# Redesigning a nanobody against a LuxR-type helix-turn-helix protein

The target is an HTH luxR-type domain-containing protein from Tessaracoccus, possibly just one domain of it: MGQRLARYPGLVVAPNPVAGGVDGALTRRQREVLQALAEGGTMADVARRLVVSTETVRSTAKAAYKRLGAGDRAGALAIARARGLI

The starting binder is a nanobody (VHH): QVQLQESGGGLVQAGGSLRLSCAASGTISSITTGGWYRQAPGKQREWVAGINRDGKIRYADFVKGRFTISRDNAKNTVFLQMNSLKPEDTAVYYCNRYYWSGDTLISPWGKGTQVTVSS

Modelled complex:
Amino acid sequence: MGQRLARYPGLVVAPNPVAGGVDGALTRRQREVLQALAEGGTMADVARRLVVSTETVRSTAKAAYKRLGAGDRAGALAIARARGLI
Amino acid sequence: QVQLQESGGGLVQAGGSLRLSCAASGTISSITTGGWYRQAPGKQREWVAGINRDGKIRYADFVKGRFTISRDNAKNTVFLQMNSLKPEDTAVYYCNRYYWSGDTLISPWGKGTQVTVSS
């Protein structure tokens, strides 16, 4: 009766993420804004698509950038895509 | 998968009315926004109207009270009532909606429905 648990390489990697265990849990609002930004257009265009004010898009985007450790839109989108957040 | 289907387009005389529908099918855990866009031949796609999860509504300036956006959440459908149609409203009308399906954000476009307004 051999019930030995085998450790898989993927399981060992999961407890120690190389990316520094970043808080990848953006809010749903932040993910919606990043997804809309990824589809293109200005902050005003995104605001129209999401039916919110342009200032709401800007403030939500800034909060998302901070959570991702990004300094600008291009950096934030690159990080979000790499982490599957968008 | 969420799929969008626009319907309700057609040929109408100036001054007439049409009601467009954008029905969504598939598994949807929450609805966020719905929007209508149009594209005339040789022109860029332009935003027409939108409605968000809270029911806030906005229209492009050219609408000038002629169009009304609405929705039926039970049927996952967004509508555009178009009154007082003008020849310059002739275009393919597209819907785009944002949905959450579980933890997956989906932002599909429909295939469009033709609206033709004759003099």

The site comprises the target's helical residues R28, R31, E32, Q35, A36, E39, R48, R49 and L50, plus V51 and V52 in a loop. Numbering is sequential along each chain, without an antibody scheme. All structures and binding outcomes here are computed, not measured. Each candidate edits the nanobody and is compared with the running best, initially the starting design.

## Candidate 1

Binder T32 in CDR1 rests against target E32, while R58 in CDR2 touches target V51 and hydrogen-bonds to the backbone of target V52. Are T32Y and R58A likely to hurt the interaction?

Yes, the predicted loss is large, and no reliable pose emerges. Tyrosine may crowd position 32, or alanine may leave target V51 uncovered.

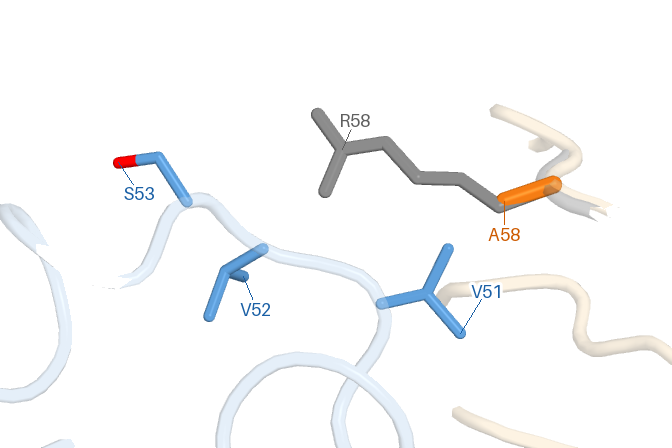
R58A laid onto the earlier pose near target V51, V52 and S53, with the old side chain gray, the new one orange and target residues blue. Dashes in these pictures mark polar contacts in a single prediction; the description keeps to bonds found in a majority of the models.

## Candidate 2

Binder T32 touches target E32, and Y98 in CDR3 lies against target Q35, A36 and L50, hydrogen-bonding to target E39. Do T32V and Y98F compromise binding?

No, they bring a large predicted improvement and become the running best. V32 keeps its contact, while F98 gives up the hydrogen bond and sits against target E32, Q35 and L50. Binder T33 and S107 gain hydrogen bonds to target R49. Both edits remove a hydroxyl, which may make these positions easier to bury.

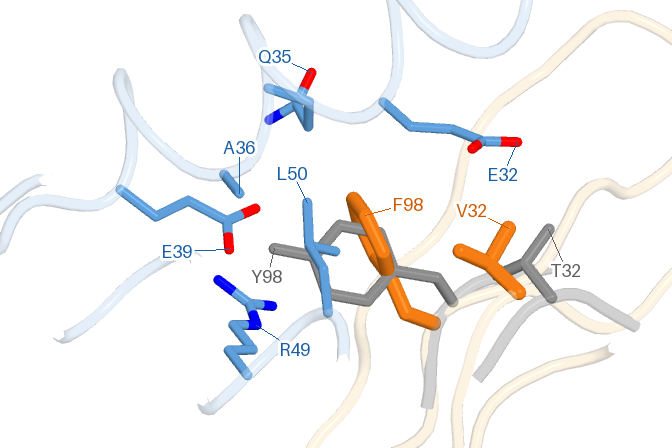
Y98F and T32V beside target E32, Q35, A36, E39, R49 and L50.

## Candidate 3

Binder V32 touches target E32. In CDR3, D103 forms salt bridges with target R28 and R31, and L105 meets target E32 and Q35. Can I order V32R, D103I and L105W without worrying about losing binding?

No, predicted binding drops sharply, and the model cannot place the binder with confidence. Isoleucine cannot form salt bridges, and the two bulkier side chains may not fit.

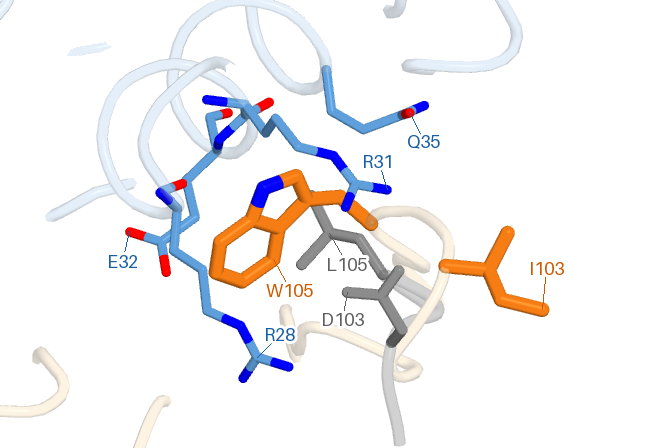
L105W and D103I laid onto the earlier pose near target R28, R31, E32 and Q35.

## Candidate 4

Binder T33 touches target L50 and hydrogen-bonds to the backbone of target R49. F98 contacts target E32, Q35 and L50, and D103 pairs with target R28 and R31. Would T33K, F98M and D103L hurt the interaction?

Yes, they are predicted to hurt it badly. The pose shifts, and although K33 and M98 keep the packing, the hydrogen bonds to target R49 disappear. L103 retains only a backbone bond to target R31. The missing polar contacts probably contribute.

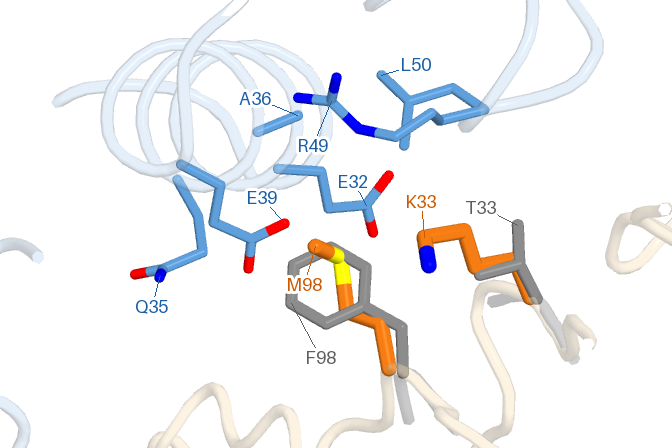
F98M and T33K near target E32, Q35, A36, E39, R49 and L50, with the old binder laid onto the new pose.

## Candidate 5

Binder V32 meets target E32, T33 holds target R49 and L50, and I51 in CDR2 only grazes target V51. Do V32Y, T33N and I51T compromise binding?

Yes, severely in the prediction, which gives no dependable pose. Tyrosine at 32 again accompanies a large loss, suggesting limited room, though either other edit could be responsible.

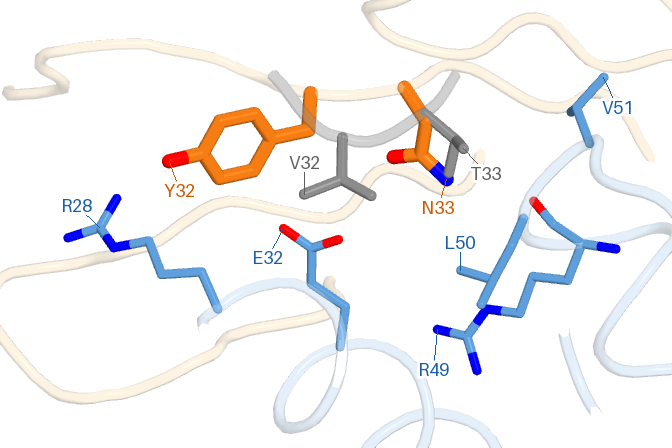
T33N and V32Y laid onto the earlier pose near target R28, E32, R49, L50 and V51.

## Candidate 6

In binder CDR3, W100 spans target R28, R31 and E32, hydrogen-bonding to the last. L105 touches target E32 and Q35, and S107 hydrogen-bonds to target R49. Can I order W100K, L105N and S107D without risking binding?

No, binding is expected to fall steeply, and the pose is uncertain. Lysine replaces a broad ring with a positive charge beside two target arginines, a plausible cost, while asparagine removes nonpolar surface.

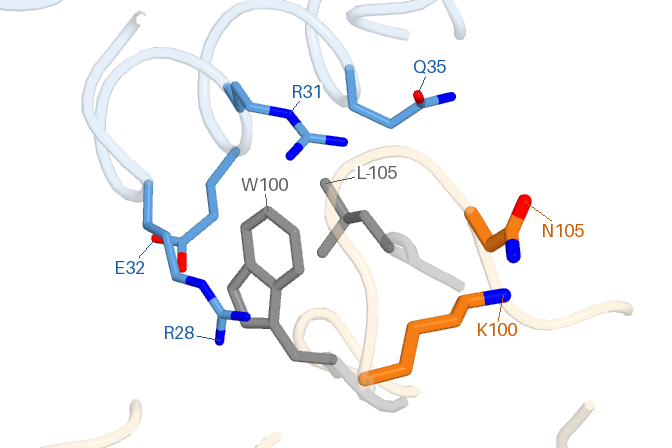
W100K and L105N laid onto the earlier pose near target R28, R31, E32 and Q35.

## Candidate 7

Binder I51 hardly reaches target V51, whereas W100 covers target R28, R31 and E32. Could you tell me whether I51W and W100Q are likely to hurt?

Yes, the computed result is far worse, with no trustworthy placement. Glutamine can hydrogen-bond but lacks tryptophan's large flat face. The added bulk at 51 might also disturb the nanobody itself.

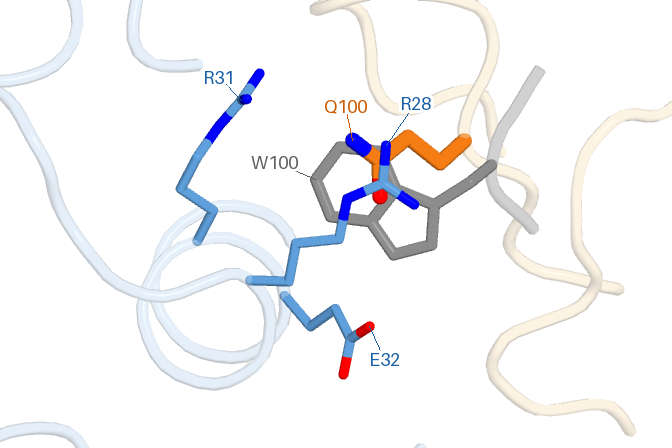
W100Q laid onto the earlier pose near target R28, R31 and E32.

## Candidate 8

Binder S30 in CDR1 brushes target R28, K56 in CDR2 brushes target V51, and I106 in CDR3 makes no consistent contact. Do S30D, K56R and I106K compromise binding?

No, they are a predicted improvement, and all three carry forward. D30 forms a salt bridge with target R28, R56 settles against target V51, and binder F98 also reaches target A36. K106 still has no regular partner. Turning glancing contacts into firm ones probably helps, though the credit cannot be divided.

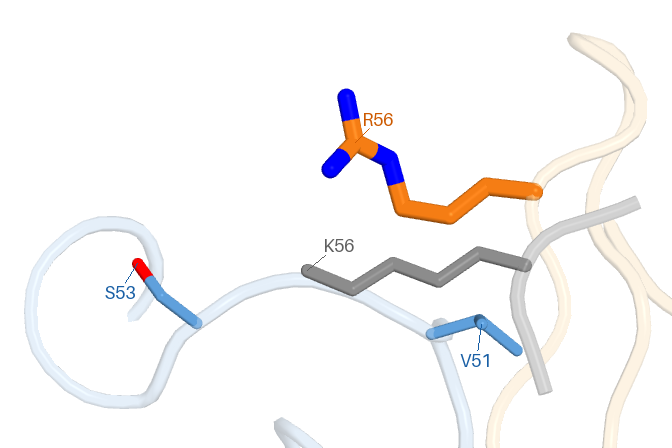
K56R beside target V51 and S53.

## Candidate 9

Binder G34 in CDR1 has no lasting target contact, while R58 touches target V51 and hydrogen-bonds to the backbone of target V52. Can I order G34S and R58M without losing binding?

Yes, predicted binding improves, and this becomes the running best. M58 keeps the packing without the hydrogen bond, S34 makes no steady contact, and binder F98 leaves target A36. The contacts do not explain the gain, although a long uncharged side chain may suit the target's valine.

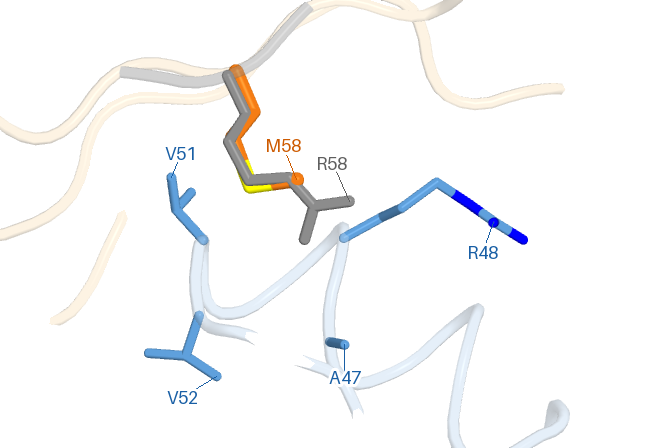
R58M beside target A47, R48, V51 and V52.

## Candidate 10

Binder N52 in CDR2 touches target V51 and hydrogen-bonds to its backbone. W100 covers target R28, R31 and E32, and S107 bonds to target R49. Are N52Y, W100H and S107E likely to hurt?

Yes, the modelled loss is large, and no convincing pose remains. Tyrosine may be too big for asparagine's place, histidine offers less surface than tryptophan, and glutamate may overshoot serine's partner.

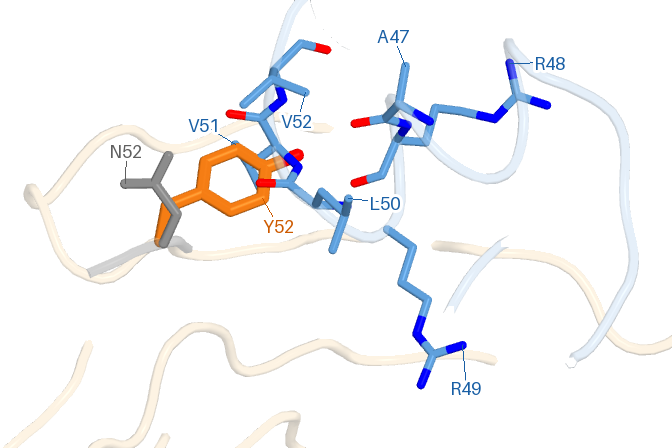
N52Y laid onto the earlier pose near target A47, R48, R49, L50, V51 and V52.

## Candidate 11

Binder G50 in CDR2 lies just within reach of target V51, and S107 hydrogen-bonds to target R49. Do G50P and S107Q compromise binding?

Yes, predicted binding is weaker. P50 touches target R49 and V51, and Q107 trades the hydrogen bond for contact with target E39. Binder T33 and framework W47 lose their bonds to the backbone of target R49 and R48, respectively. The new packing apparently cannot replace those bonds.

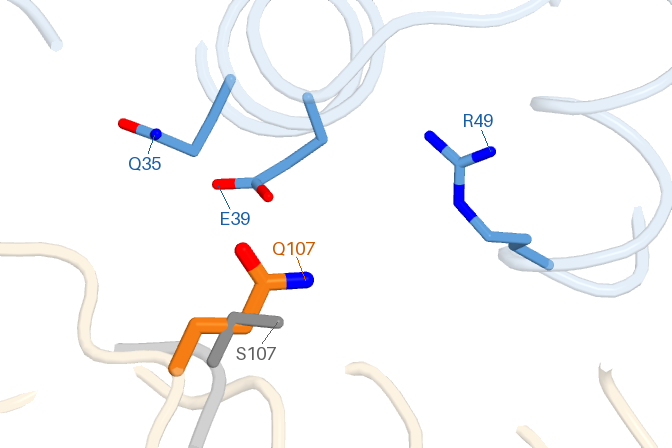
S107Q beside target Q35, E39 and R49.

## Candidate 12

Binder F98 lies on target E32, Q35 and L50, and W100 on target R28, R31 and E32. Can I safely order F98G and W100L?

No, binding is expected to drop greatly. G98 has no steady contact, and L100 reaches only target R28. The CDR3 backbone exchanges its bonds to target R28 and R31 for bonds to target Q35, suggesting that the rings help position the loop.

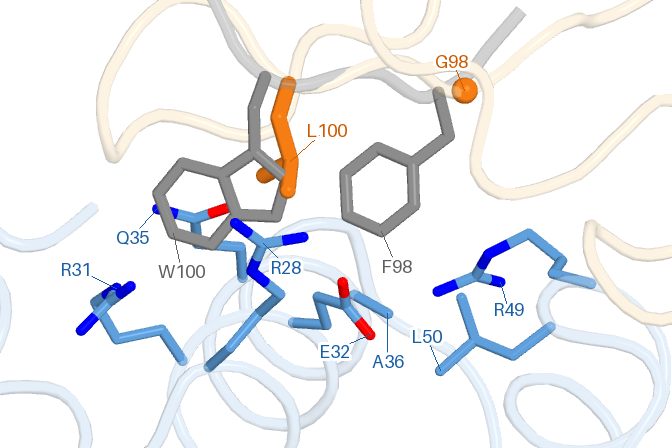
W100L and F98G beside target R28, R31, E32, Q35, A36, R49 and L50.

## Candidate 13

Binder V32 touches target E32, R56 touches target V51, and F98 meets target E32, Q35 and L50. Would restoring the starting residues through V32T, R56K and F98Y hurt?

Yes, the prediction worsens. T32 hydrogen-bonds to target E32 and Y98 to target E39, and K56 still touches target V51, but binder S107 loses its bond to target R49. Extra hydrogen bonds need not help, perhaps because these groups must first shed water.

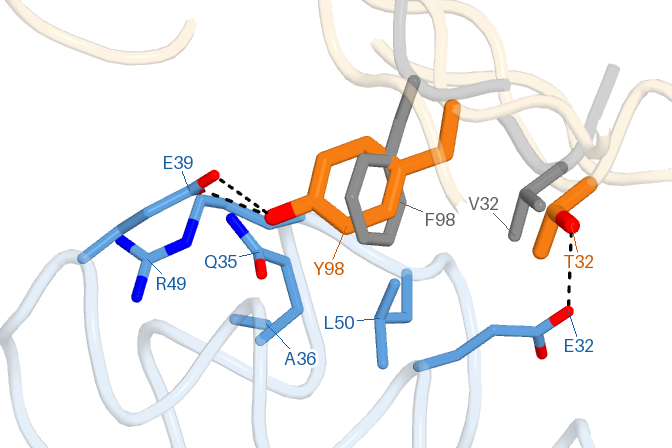
F98Y and V32T beside target E32, Q35, A36, E39, R49 and L50.

## Candidate 14

Binder N52 bonds to the backbone of target V51, W100 spans target R28, R31 and E32, and L105 touches target E32 and Q35. Do N52R, W100Y and L105F compromise binding?

Yes, by a wide predicted margin. R52 gains a salt bridge to target E32 and a bond to the backbone of target L50, but loses the original bond and approaches the like-charged target R29. Y100 keeps its packing without a hydrogen bond, and F105 touches only target Q35. Binder F98 leaves target E32 and Q35, so disturbed CDR3 packing may outweigh the gains.

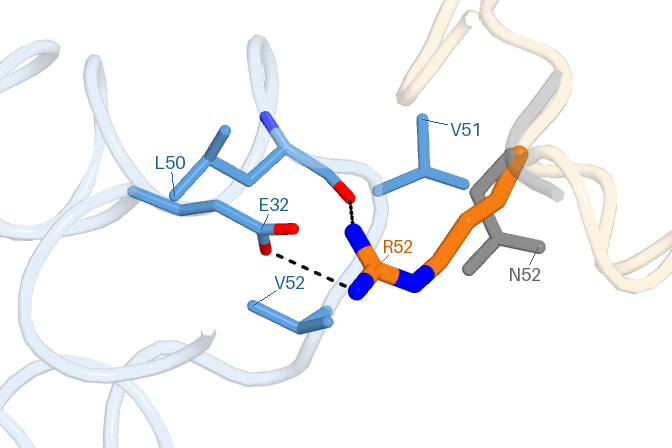
N52R beside target E32, L50, V51 and V52.

## Candidate 15

Binder N52 hydrogen-bonds to the backbone of target V51, and L105 rests on target E32 and Q35. Can I order N52I and L105P without concern?

No, predicted binding falls a long way. I52 touches target V51, but its side chain cannot hydrogen-bond, and P105 contacts target Q35 and I86. Binder R53 loses a salt bridge to target E32. Asparagine may anchor CDR2, and proline may distort CDR3.

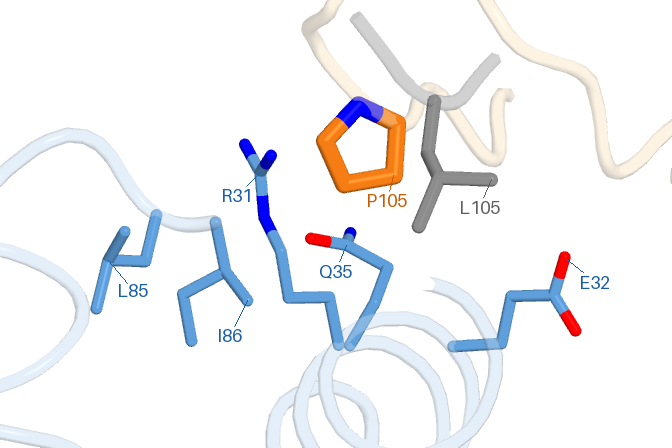
L105P beside target R31, E32, Q35, L85 and I86.

## Candidate 16

Binder M58 touches target V51, and F98 covers target E32, Q35 and L50. Are M58T and F98K likely to hurt?

Yes, a large loss is predicted. T58 keeps its contact and adds a bond to the backbone of target R48. K98 forms a salt bridge with target E39 but abandons the ring's packing, while binder T33 and W47 lose their hydrogen bonds. Covering this patch probably matters more than pairing with its glutamate.

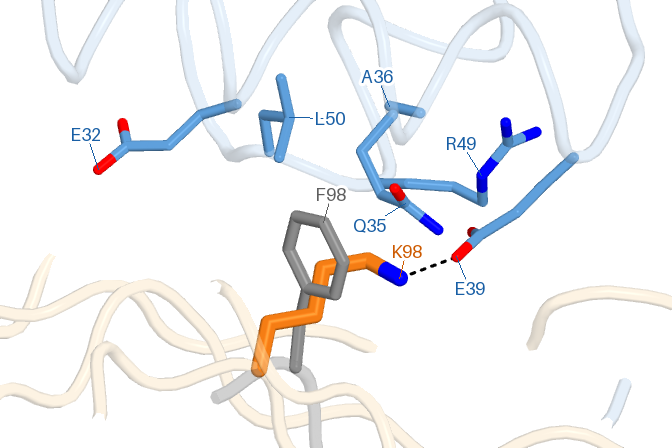
F98K beside target E32, Q35, A36, E39, R49 and L50.

## Candidate 17

Binder R56 touches target V51, and W100 lies across target R28, R31 and E32. Do R56K and W100Y compromise binding?

Yes, the modelled interaction weakens. K56 keeps its contact, and Y100 hydrogen-bonds to target E32 and the backbone of target R28 but no longer covers target R31. Binder N52 and G102 lose hydrogen bonds, and R53 loses its salt bridge. Tyrosine seems only a partial substitute, though R56K may share the cost.

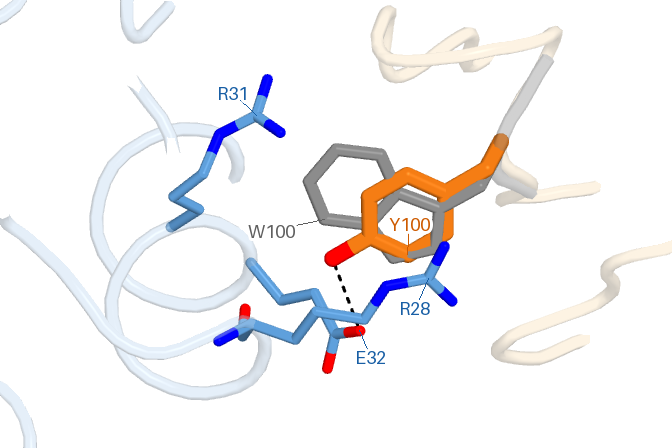
W100Y beside target R28, R31 and E32.

## What does this target want from a binder?

Candidate 9 is the overall best, with a confidently modelled interface and far better predicted binding than the start. It carries S30D, T32V, G34S, K56R, R58M, Y98F and I106K.

Its sequence is: QVQLQESGGGLVQAGGSLRLSCAASGTISDIVTSGWYRQAPGKQREWVAGINRDGRIMYADFVKGRFTISRDNAKNTVFLQMNSLKPEDTAVYYCNRFYWSGDTLKSPWGKGTQVTVSS

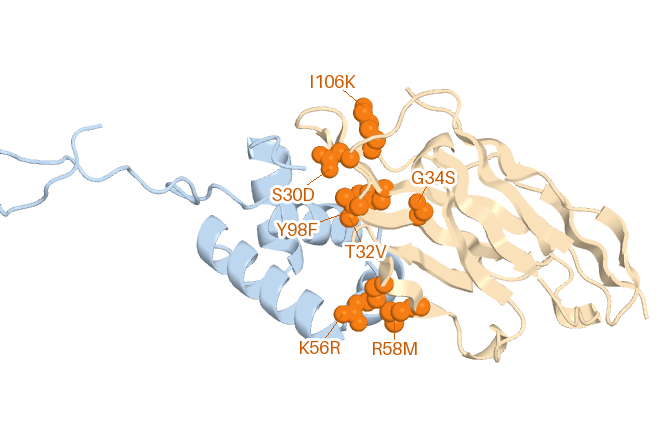
The whole final complex, with the target pale blue, the binder pale orange and side chains that differ from the start as orange spheres.

Since edits always come in groups, individual preferences are inferences. The predictions favor aromatic F98 and W100 in the binder, flanked by nonpolar V32 and L105, all lying against target E32 and its neighbors. They also favor acidic binder residues at 30 and 103 facing target R28 and R31, with binder R53 pairing with target E32.

Around target R48 to V51, the predictions favor keeping the hydrogen bonds from binder T33, W47, N52 and S107, with long side chains, R56 and M58, against target V51.

They disfavor bulk at binder position 32, replacing W100 or N52, removing the charge at 103 and lengthening S107. They also discourage giving up packing or existing hydrogen bonds to gain a single new polar contact.